# Design review: a nanobody against a toxin-antitoxin translational repressor

The target was the cytotoxic translational repressor of a toxin-antitoxin stability system: MNEVVYTRKAAKQLRRIQPVDSKAIRNECNKLTGMPNCSNVKALTNHEYQYRLRVGNFRVFFNFDGAICIVTIEEVKKRDERTY

The starting binder was a nanobody (VHH): QVQLVESGGGLVQAGDSLRVSCAGSGFIFSFKMMGWFRQAPGKEREFVASIIGRGRINYADSVRGRFTISRDNAESMMYLQMNSLKPEDTAVYYCAASKSIFYDYYDEEFYKYWGQGTQVTVSS

Predicted complex (target, then binder):
Amino acid sequence: MNEVVYTRKAAKQLRRIQPVDSKAIRNECNKLTGMPNCSNVKALTNHEYQYRLRVGNFRVFFNFDGAICIVTIEEVKKRDERTY
Amino acid sequence: QVQLVESGGGLVQAGDSLRVSCAGSGFIFSFKMMGWFRQAPGKEREFVASIIGRGRINYADSVRGRFTISRDNAESMMYLQMNSLKPEDTAVYYCAASKSIFYDYYDEEFYKYWGQGTQVTVSS
């Protein structure tokens, strides 16, 4: 239903990620065509992005506009910032 | 393995029409972003047209209203109908594709798959 579109920022972040992980991330992002009915998605509060998708050690930050049926992949970051 | 092959180029006169085609071998239905680029002698390759996702279409300003991009997923074909051709349209025309949709659809760096090109020459 929804289209998944990558920003230039997210695309550059994916390029710096090892190919096997980058492919896995893109495969999971393709499932976001099913928003709002998606697994591994958490709605974020007090954050610049609306949602986060978990893919292994990576977190995908995205916005969803249901009116125009677009999911925008904004950033792809590694989880290891657990110190806060 | 996916291959893109252009055809239909040739020599035409200004004002004529020409249709170039892009055939995909393999699984062309997996491409979510496809487009046409062109390169004139001595110039950088430039964006011409794209067809994205469920059928969103974009054109470079220089061709808007004269060129029409289309896609036939069942036949694994993409087309560029070029009407009212001008000498300035003379170039090698390339089809290009990506398995993902990028916001900057006009930037060739986001297209991983490319054909070898077909020459279009428009004489005055």

Residues are numbered sequentially along each chain, without an antibody numbering scheme. Binding was never measured, and every structure and outcome here is a computed prediction.

The site centred on the target's N-terminal strand, Glu3 to Tyr6, and the helix carrying Arg8, Ala11 and Arg15. The binder's CDR3 lay along the strand, where Ile101 and Tyr103 formed backbone hydrogen bonds with the target's Tyr6. Further along CDR3, Asp104, Asp107 and Glu109 met the helix arginines, while Phe110 rested against the target's Arg8 and Ala11. From CDR2, Arg54 and Arg56 reached the target's Glu3.

Each round edited the best design so far, called the current lead, and was judged against it.

## 1. S100D

As I read the prediction, S100D was a gain for binding. The binder's Ser100, in CDR3, had rested against the target's Tyr6. Aspartate kept that contact and added a salt bridge to Arg26 on a target helix. The gain probably came from giving this positive side chain a negative partner. S100D was carried forward.

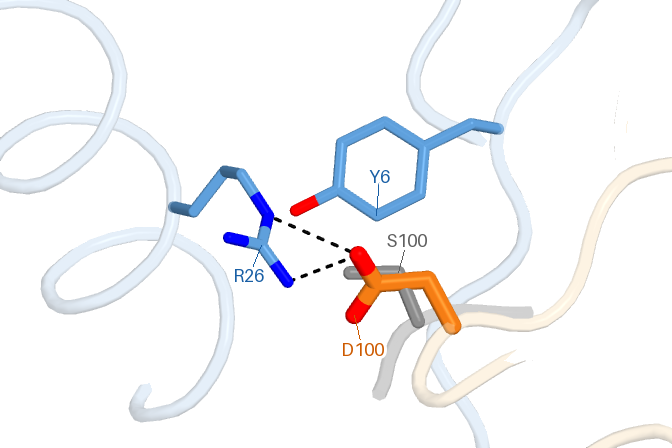
S100D beside the target's Tyr6 and Arg26, with the old side chain in gray, the new one in orange and target residues in blue. These views use one predicted model apiece and draw its polar contacts as dashes; the description keeps to bonds found in a majority of the models.

## 2. R54K, I101T and E109D

Making R54K, I101T and E109D was predicted to impair recognition severely. No reliable binding pose emerged. The binder's Arg54 had hydrogen-bonded to the target's Met1 and Glu3, Ile101 had covered Glu3 and Val5, and Glu109 had paired with Arg8 and Arg15. Both charges were preserved, so altered reach or lost hydrophobic surface may have mattered, but no edit was isolated.

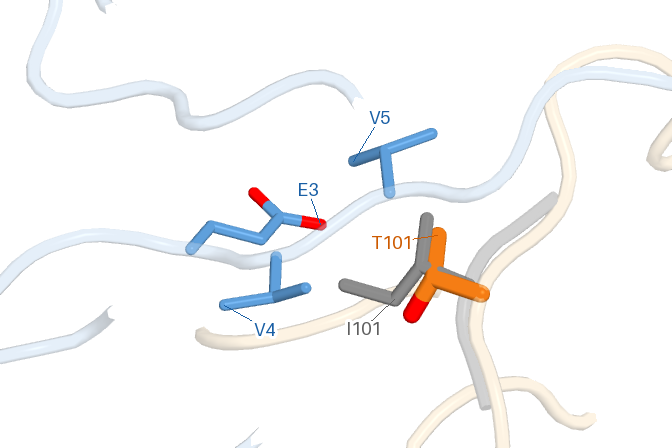
I101T beside the target's Glu3, Val4 and Val5.

## 3. F102Y and Y103R

In the F102Y and Y103R variant, predicted recognition improved over the current lead. At CDR3 position 102, tyrosine kept the ring against the target's Tyr6 and Ala11 and added a hydrogen bond to Arg26, something phenylalanine has no hydroxyl for. The binder's Arg103 retained the backbone bond to Tyr6 and also lay against the target's Thr7. Either edit could have helped, and both were kept.

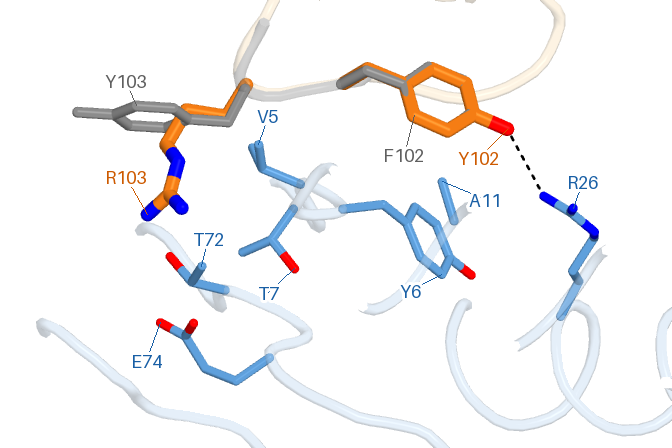
F102Y and Y103R with target residues including Tyr6, Thr7, Ala11 and Arg26.

## 4. D100I, Y102W and E109W

As a result of D100I, Y102W and E109W, predicted affinity fell sharply. In CDR3, Ile100 touched the target's Tyr6 and Arg26 but had no charge for the salt bridge. Trp102 still covered Tyr6 and Ala11 without bonding to Arg26. Trp109 merely leaned on the target's Arg15, where glutamate had paired with Arg8 and Arg15. Greasy bulk appeared a poor substitute for polar partners here.

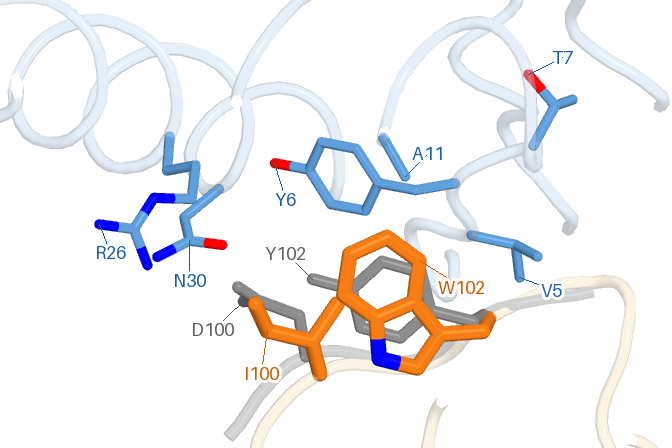
Y102W and D100I with target residues including Tyr6, Ala11 and Arg26.

## 5. D100S and Y102F

With D100S and Y102F in place, modelled binding was much weaker than for the current lead. Both CDR3 positions returned to their starting residues and kept their packing on the target's Tyr6, but neither bonded to Arg26 any longer. This suggested that polar contact with that arginine mattered, and that the binder's Arg103 could not make up for its absence.

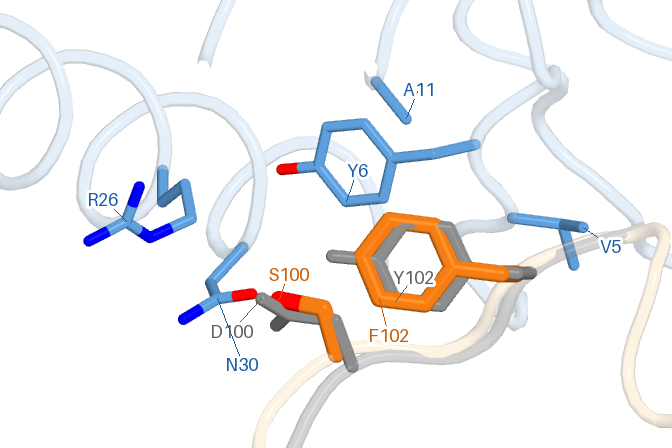
Y102F and D100S near the target's Tyr6, Ala11 and Arg26.

## 6. R56L and D107A

It seemed that R56L and D107A left predicted affinity lower. Leucine at CDR2 position 56 gave up the salt bridge to the target's Glu3 and found no lasting contact instead. Alanine at CDR3 position 107 only grazed the target's Arg8, which aspartate had paired with. The binder's Glu109 also let go of the target's Arg15. Lost charge pairing was the likely cost.

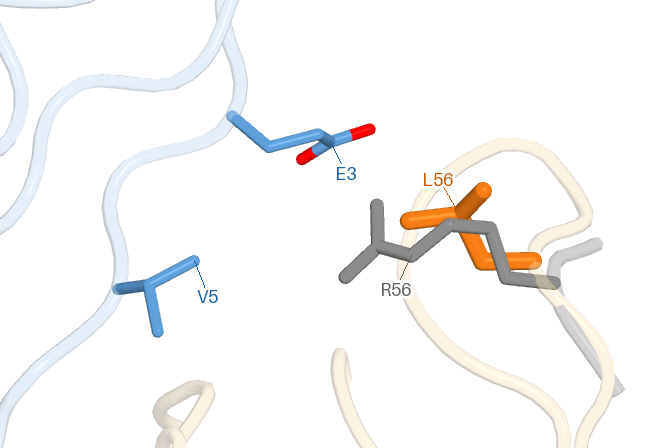
R56L near the target's Glu3 and Val5.

## 7. R54Y, R56G and D104V

To my eye, R54Y, R56G and D104V were a heavy loss for predicted binding. The nanobody could no longer be placed with confidence. Its CDR2 arginines had held the target's Met1 and Glu3, and Asp104 had formed a salt bridge with Arg8. Removing charges at both ends of the interface may have left too little to hold it.

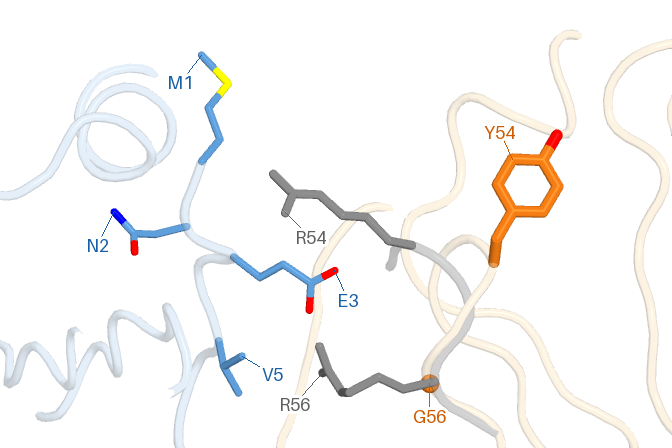
R54Y and R56G, overlaid on the earlier design's pose, near the target's Met1, Asn2, Glu3 and Val5.

## 8. R56S and Y102G

Introducing R56S and Y102G was expected to make recognition far worse, and it yielded no trustworthy complex. Serine could not replace the charge that the binder's Arg56 offered the target's Glu3. Glycine removed the ring that had met the target's Tyr6, Ala11 and Arg26, and probably loosened CDR3 as well.

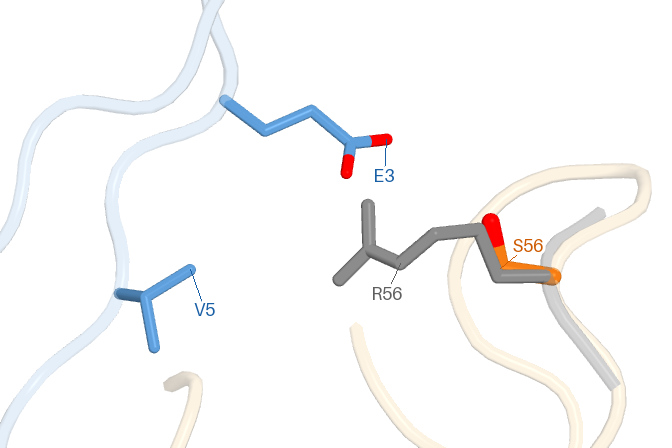
R56S, overlaid on the earlier design's pose, near the target's Glu3 and Val5.

## 9. I57L, D100E and R103S

In the I57L, D100E and R103S variant, computed recognition was about equal to that of the current lead, which was retained. The binder's Glu100 preserved the salt bridge to the target's Arg26, although Tyr102 lost its hydrogen bond there. Ser103 no longer touched the target's Thr7 but kept the backbone bond to Tyr6, which needs no particular side chain. CDR2 position 57 stayed off the interface. Keeping the acid and the backbone pairing appeared sufficient.

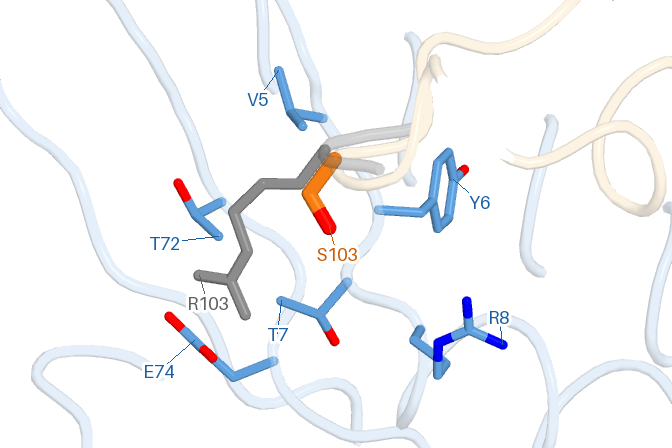
R103S with target residues including Tyr6, Thr7, Thr72 and Glu74.

## 10. K32Y, I52R and G53L

K32Y, I52R and G53L brought a decrease in predicted affinity. In CDR1, tyrosine lost the hydrogen bond from Lys32 to the target's Asn30. In CDR2, positions 52 and 53 had only brushed the target's Glu3; now Arg52 formed a salt bridge with it and Leu53 a backbone hydrogen bond. The binder's Arg56 also reached the target's Ile68 and Ile70. However, Arg54 lost its backbone bond to Glu3, and Phe110 left the target's Ala11. The new contacts apparently did not repay those losses.

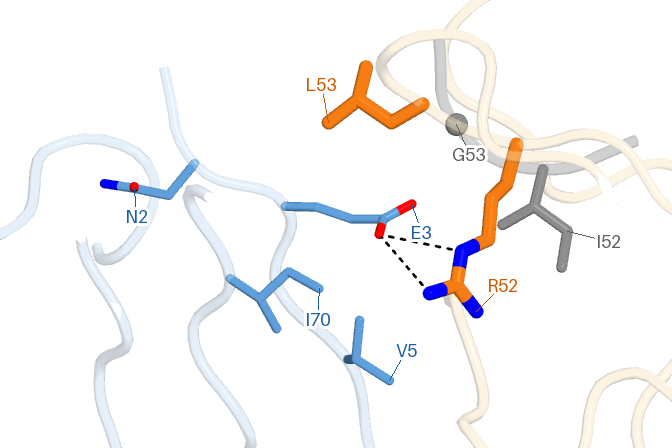
I52R and G53L near the target's Asn2, Glu3, Val5 and Ile70.

## 11. G53P and R54K

With G53P and R54K in place, binding was predicted to be far weaker, with no dependable pose. Proline restricts the backbone and may have bent CDR2 away from the target's Met1 and Glu3, which Arg54 had bonded to. R54K also featured in round 2, but was never tested alone.

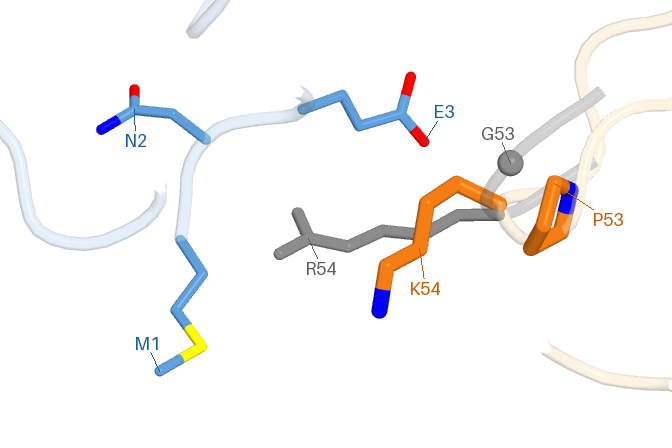
R54K and G53P, overlaid on the earlier design's pose, near the target's Met1, Asn2 and Glu3.

## 12. G53R and D104Q

G53R and D104Q appeared to leave predicted affinity much lower, and the binding mode became uncertain. Neutral glutamine could not reproduce the salt bridge from the binder's Asp104 to the target's Arg8. Arginine may also have crowded the CDR2 turn, where glycine had just skimmed the target's Glu3.

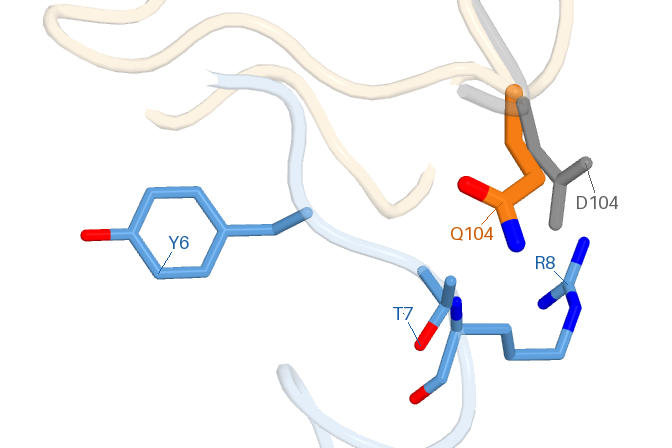
D104Q, overlaid on the earlier design's pose, near the target's Tyr6, Thr7 and Arg8.

## 13. I52R, R56Q and D100S

I read I52R, R56Q and D100S as a large loss in modelled binding. The binder's Arg52 took over the salt bridge to the target's Glu3, which Gln56 hardly reached. Ser100 stayed against the target's Tyr6, but both it and Tyr102 now lacked bonds to Arg26. Since Glu3 still had a partner, the release of Arg26 was the more plausible cause, echoing round 5.

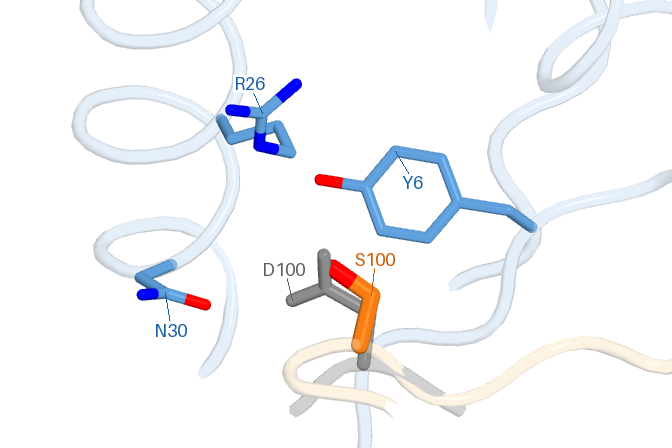
D100S near the target's Tyr6, Arg26 and Asn30.

## 14. R56S, I101H and Y102R

With R56S, I101H and Y102R made, recognition was predicted to deteriorate greatly, and no convincing pose was found. The binder lost a partner for the target's Glu3, the aliphatic side chain over Val5, and the ring against Tyr6 and Ala11. Arg102 would also have brought positive charge close to the target's Arg26.

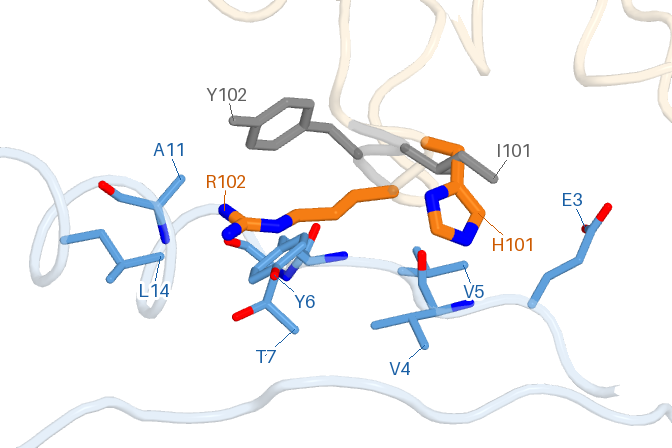
I101H and Y102R, overlaid on the earlier design's pose, along the target's Glu3 to Thr7 and near Ala11 and Leu14.

## 15. S30R, I52L and I57L

In the S30R, I52L and I57L variant, predicted recognition was far poorer than in the current lead. Binder positions 30, in CDR1, and 57 made no lasting target contact before or after, and position 52 still only brushed the target's Glu3. The binder's Tyr102 lost its hydrogen bond to the target's Arg26, but round 9 had tolerated that. The contacts did not explain this drop.

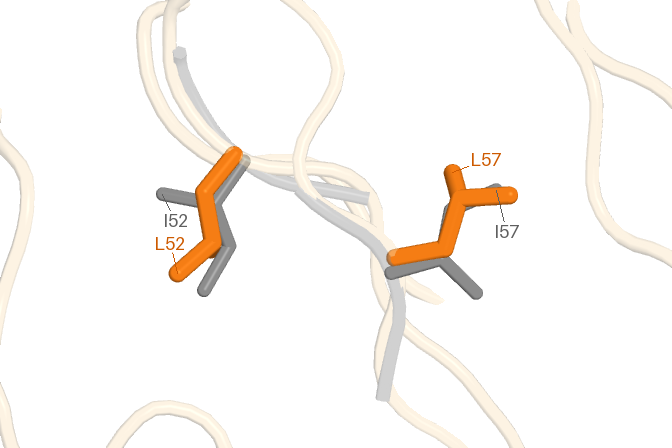
I52L and I57L, with no target residue close enough to be drawn.

## 16. Y102Q and D104F

As a result of Y102Q and D104F, computed affinity dropped steeply, and the complex could not be modelled reliably. At CDR3 position 102, glutamine could still offer hydrogen bonds but had no ring for the target's Tyr6 and Ala11. Phenylalanine at 104 removed an acid from the target's Arg8. Either change could have been responsible.

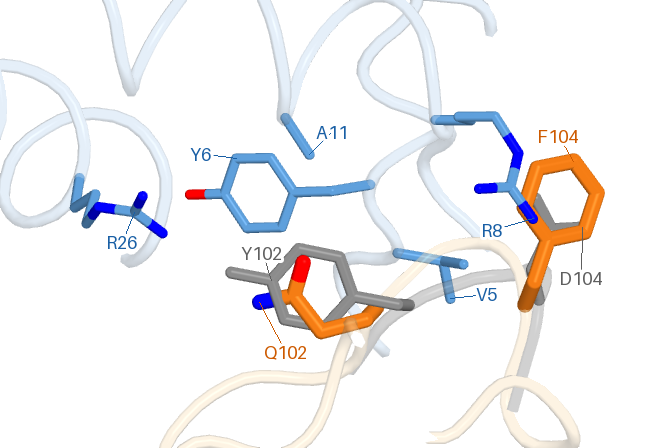
Y102Q and D104F, overlaid on the earlier design's pose, near the target's Tyr6, Arg8, Ala11 and Arg26.

## 17. K32M and I101W

With K32M and I101W in place, expected binding was much weaker, and the pose was unresolved. Methionine lacked the amine with which the binder's Lys32 could bond to the target's Asn30. Tryptophan may have been too large for Ile101's place over the target's Glu3 and Val5, disturbing the backbone pairing with Tyr6.

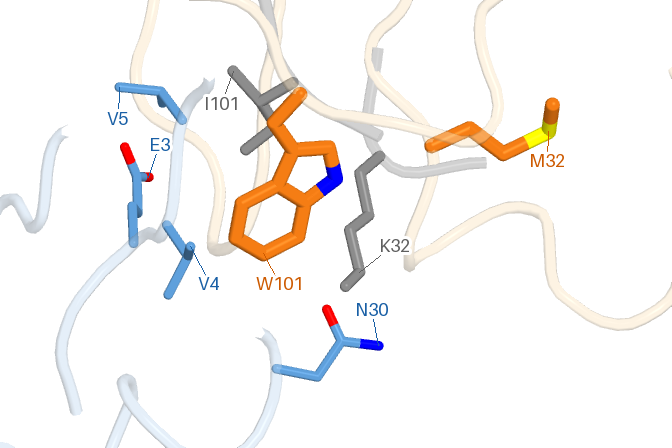
I101W and K32M near the target's Glu3, Val4, Val5 and Asn30.

## 18. Y102E

Y102E seemed to leave predicted affinity far lower. This edit alone was enough to leave no credible pose. An acid might in principle have paired with the target's Arg26, but it replaced the CDR3 ring lying against Tyr6 and Ala11. That patch apparently wanted an aromatic surface, as every non-aromatic replacement tried at 102 had accompanied a loss of the pose.

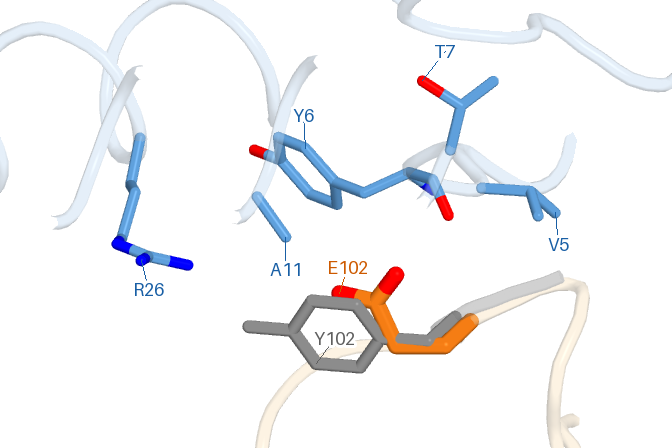
Y102E, overlaid on the earlier design's pose, near the target's Tyr6, Ala11 and Arg26.

## 19. I28A, F29S and K112E

By my reading, I28A, F29S and K112E were a predicted gain for binding, and all were kept. Neither the CDR1 positions 28 and 29 nor CDR3 position 112 made lasting target contact before or after, so the contacts offered no explanation. A more negative binder may have suited this arginine-rich surface, or CDR1 may have settled differently.

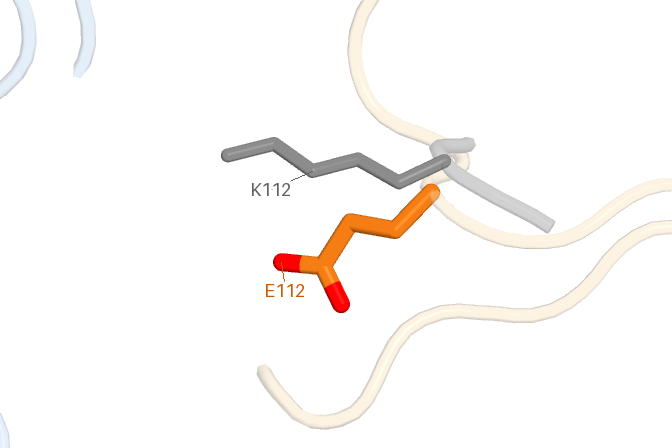
K112E, with no target residue close enough to be drawn.

## The resulting design

The best design overall came from round 19 and carried I28A, F29S, S100D, F102Y, Y103R and K112E. Its predicted binding was far better than that of the starting design, and its interface was modelled with confidence.

Its sequence was: QVQLVESGGGLVQAGDSLRVSCAGSGFASSFKMMGWFRQAPGKEREFVASIIGRGRINYADSVRGRFTISRDNAESMMYLQMNSLKPEDTAVYYCAASKDIYRDYYDEEFYEYWGQGTQVTVSS

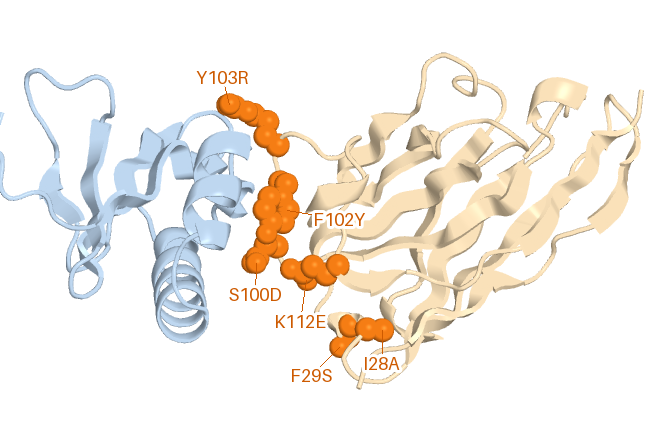
The whole final complex, with the target in pale blue, the binder in pale orange and side chains that differ from the start as orange spheres.

## What this target wants from a binder

The predictions favored a CDR3 whose backbone paired with the target's Tyr6 through positions 101 and 103. Isoleucine suited 101, over the target's Val5, while 103 seemed tolerant. Position 102 called for a ring against the target's Tyr6 and Ala11, with tyrosine also able to bond to Arg26.

Around that core, they favored complementary charge. An acid at binder position 100 was the best-supported gain, facing the target's Arg26. Acids at 104, 107 and 109 met the target's Arg8 and Arg15, with Phe110 alongside. The binder's Arg54 and Arg56 held the target's Glu3, and Lys32 reached Asn30, although these residues were only tested in combinations.

The predictions argued against neutralizing those charges, removing the ring at 102, or adding bulk at 53 and 101. They also favored checking edits away from the interface, which coincided with both a gain and a large loss.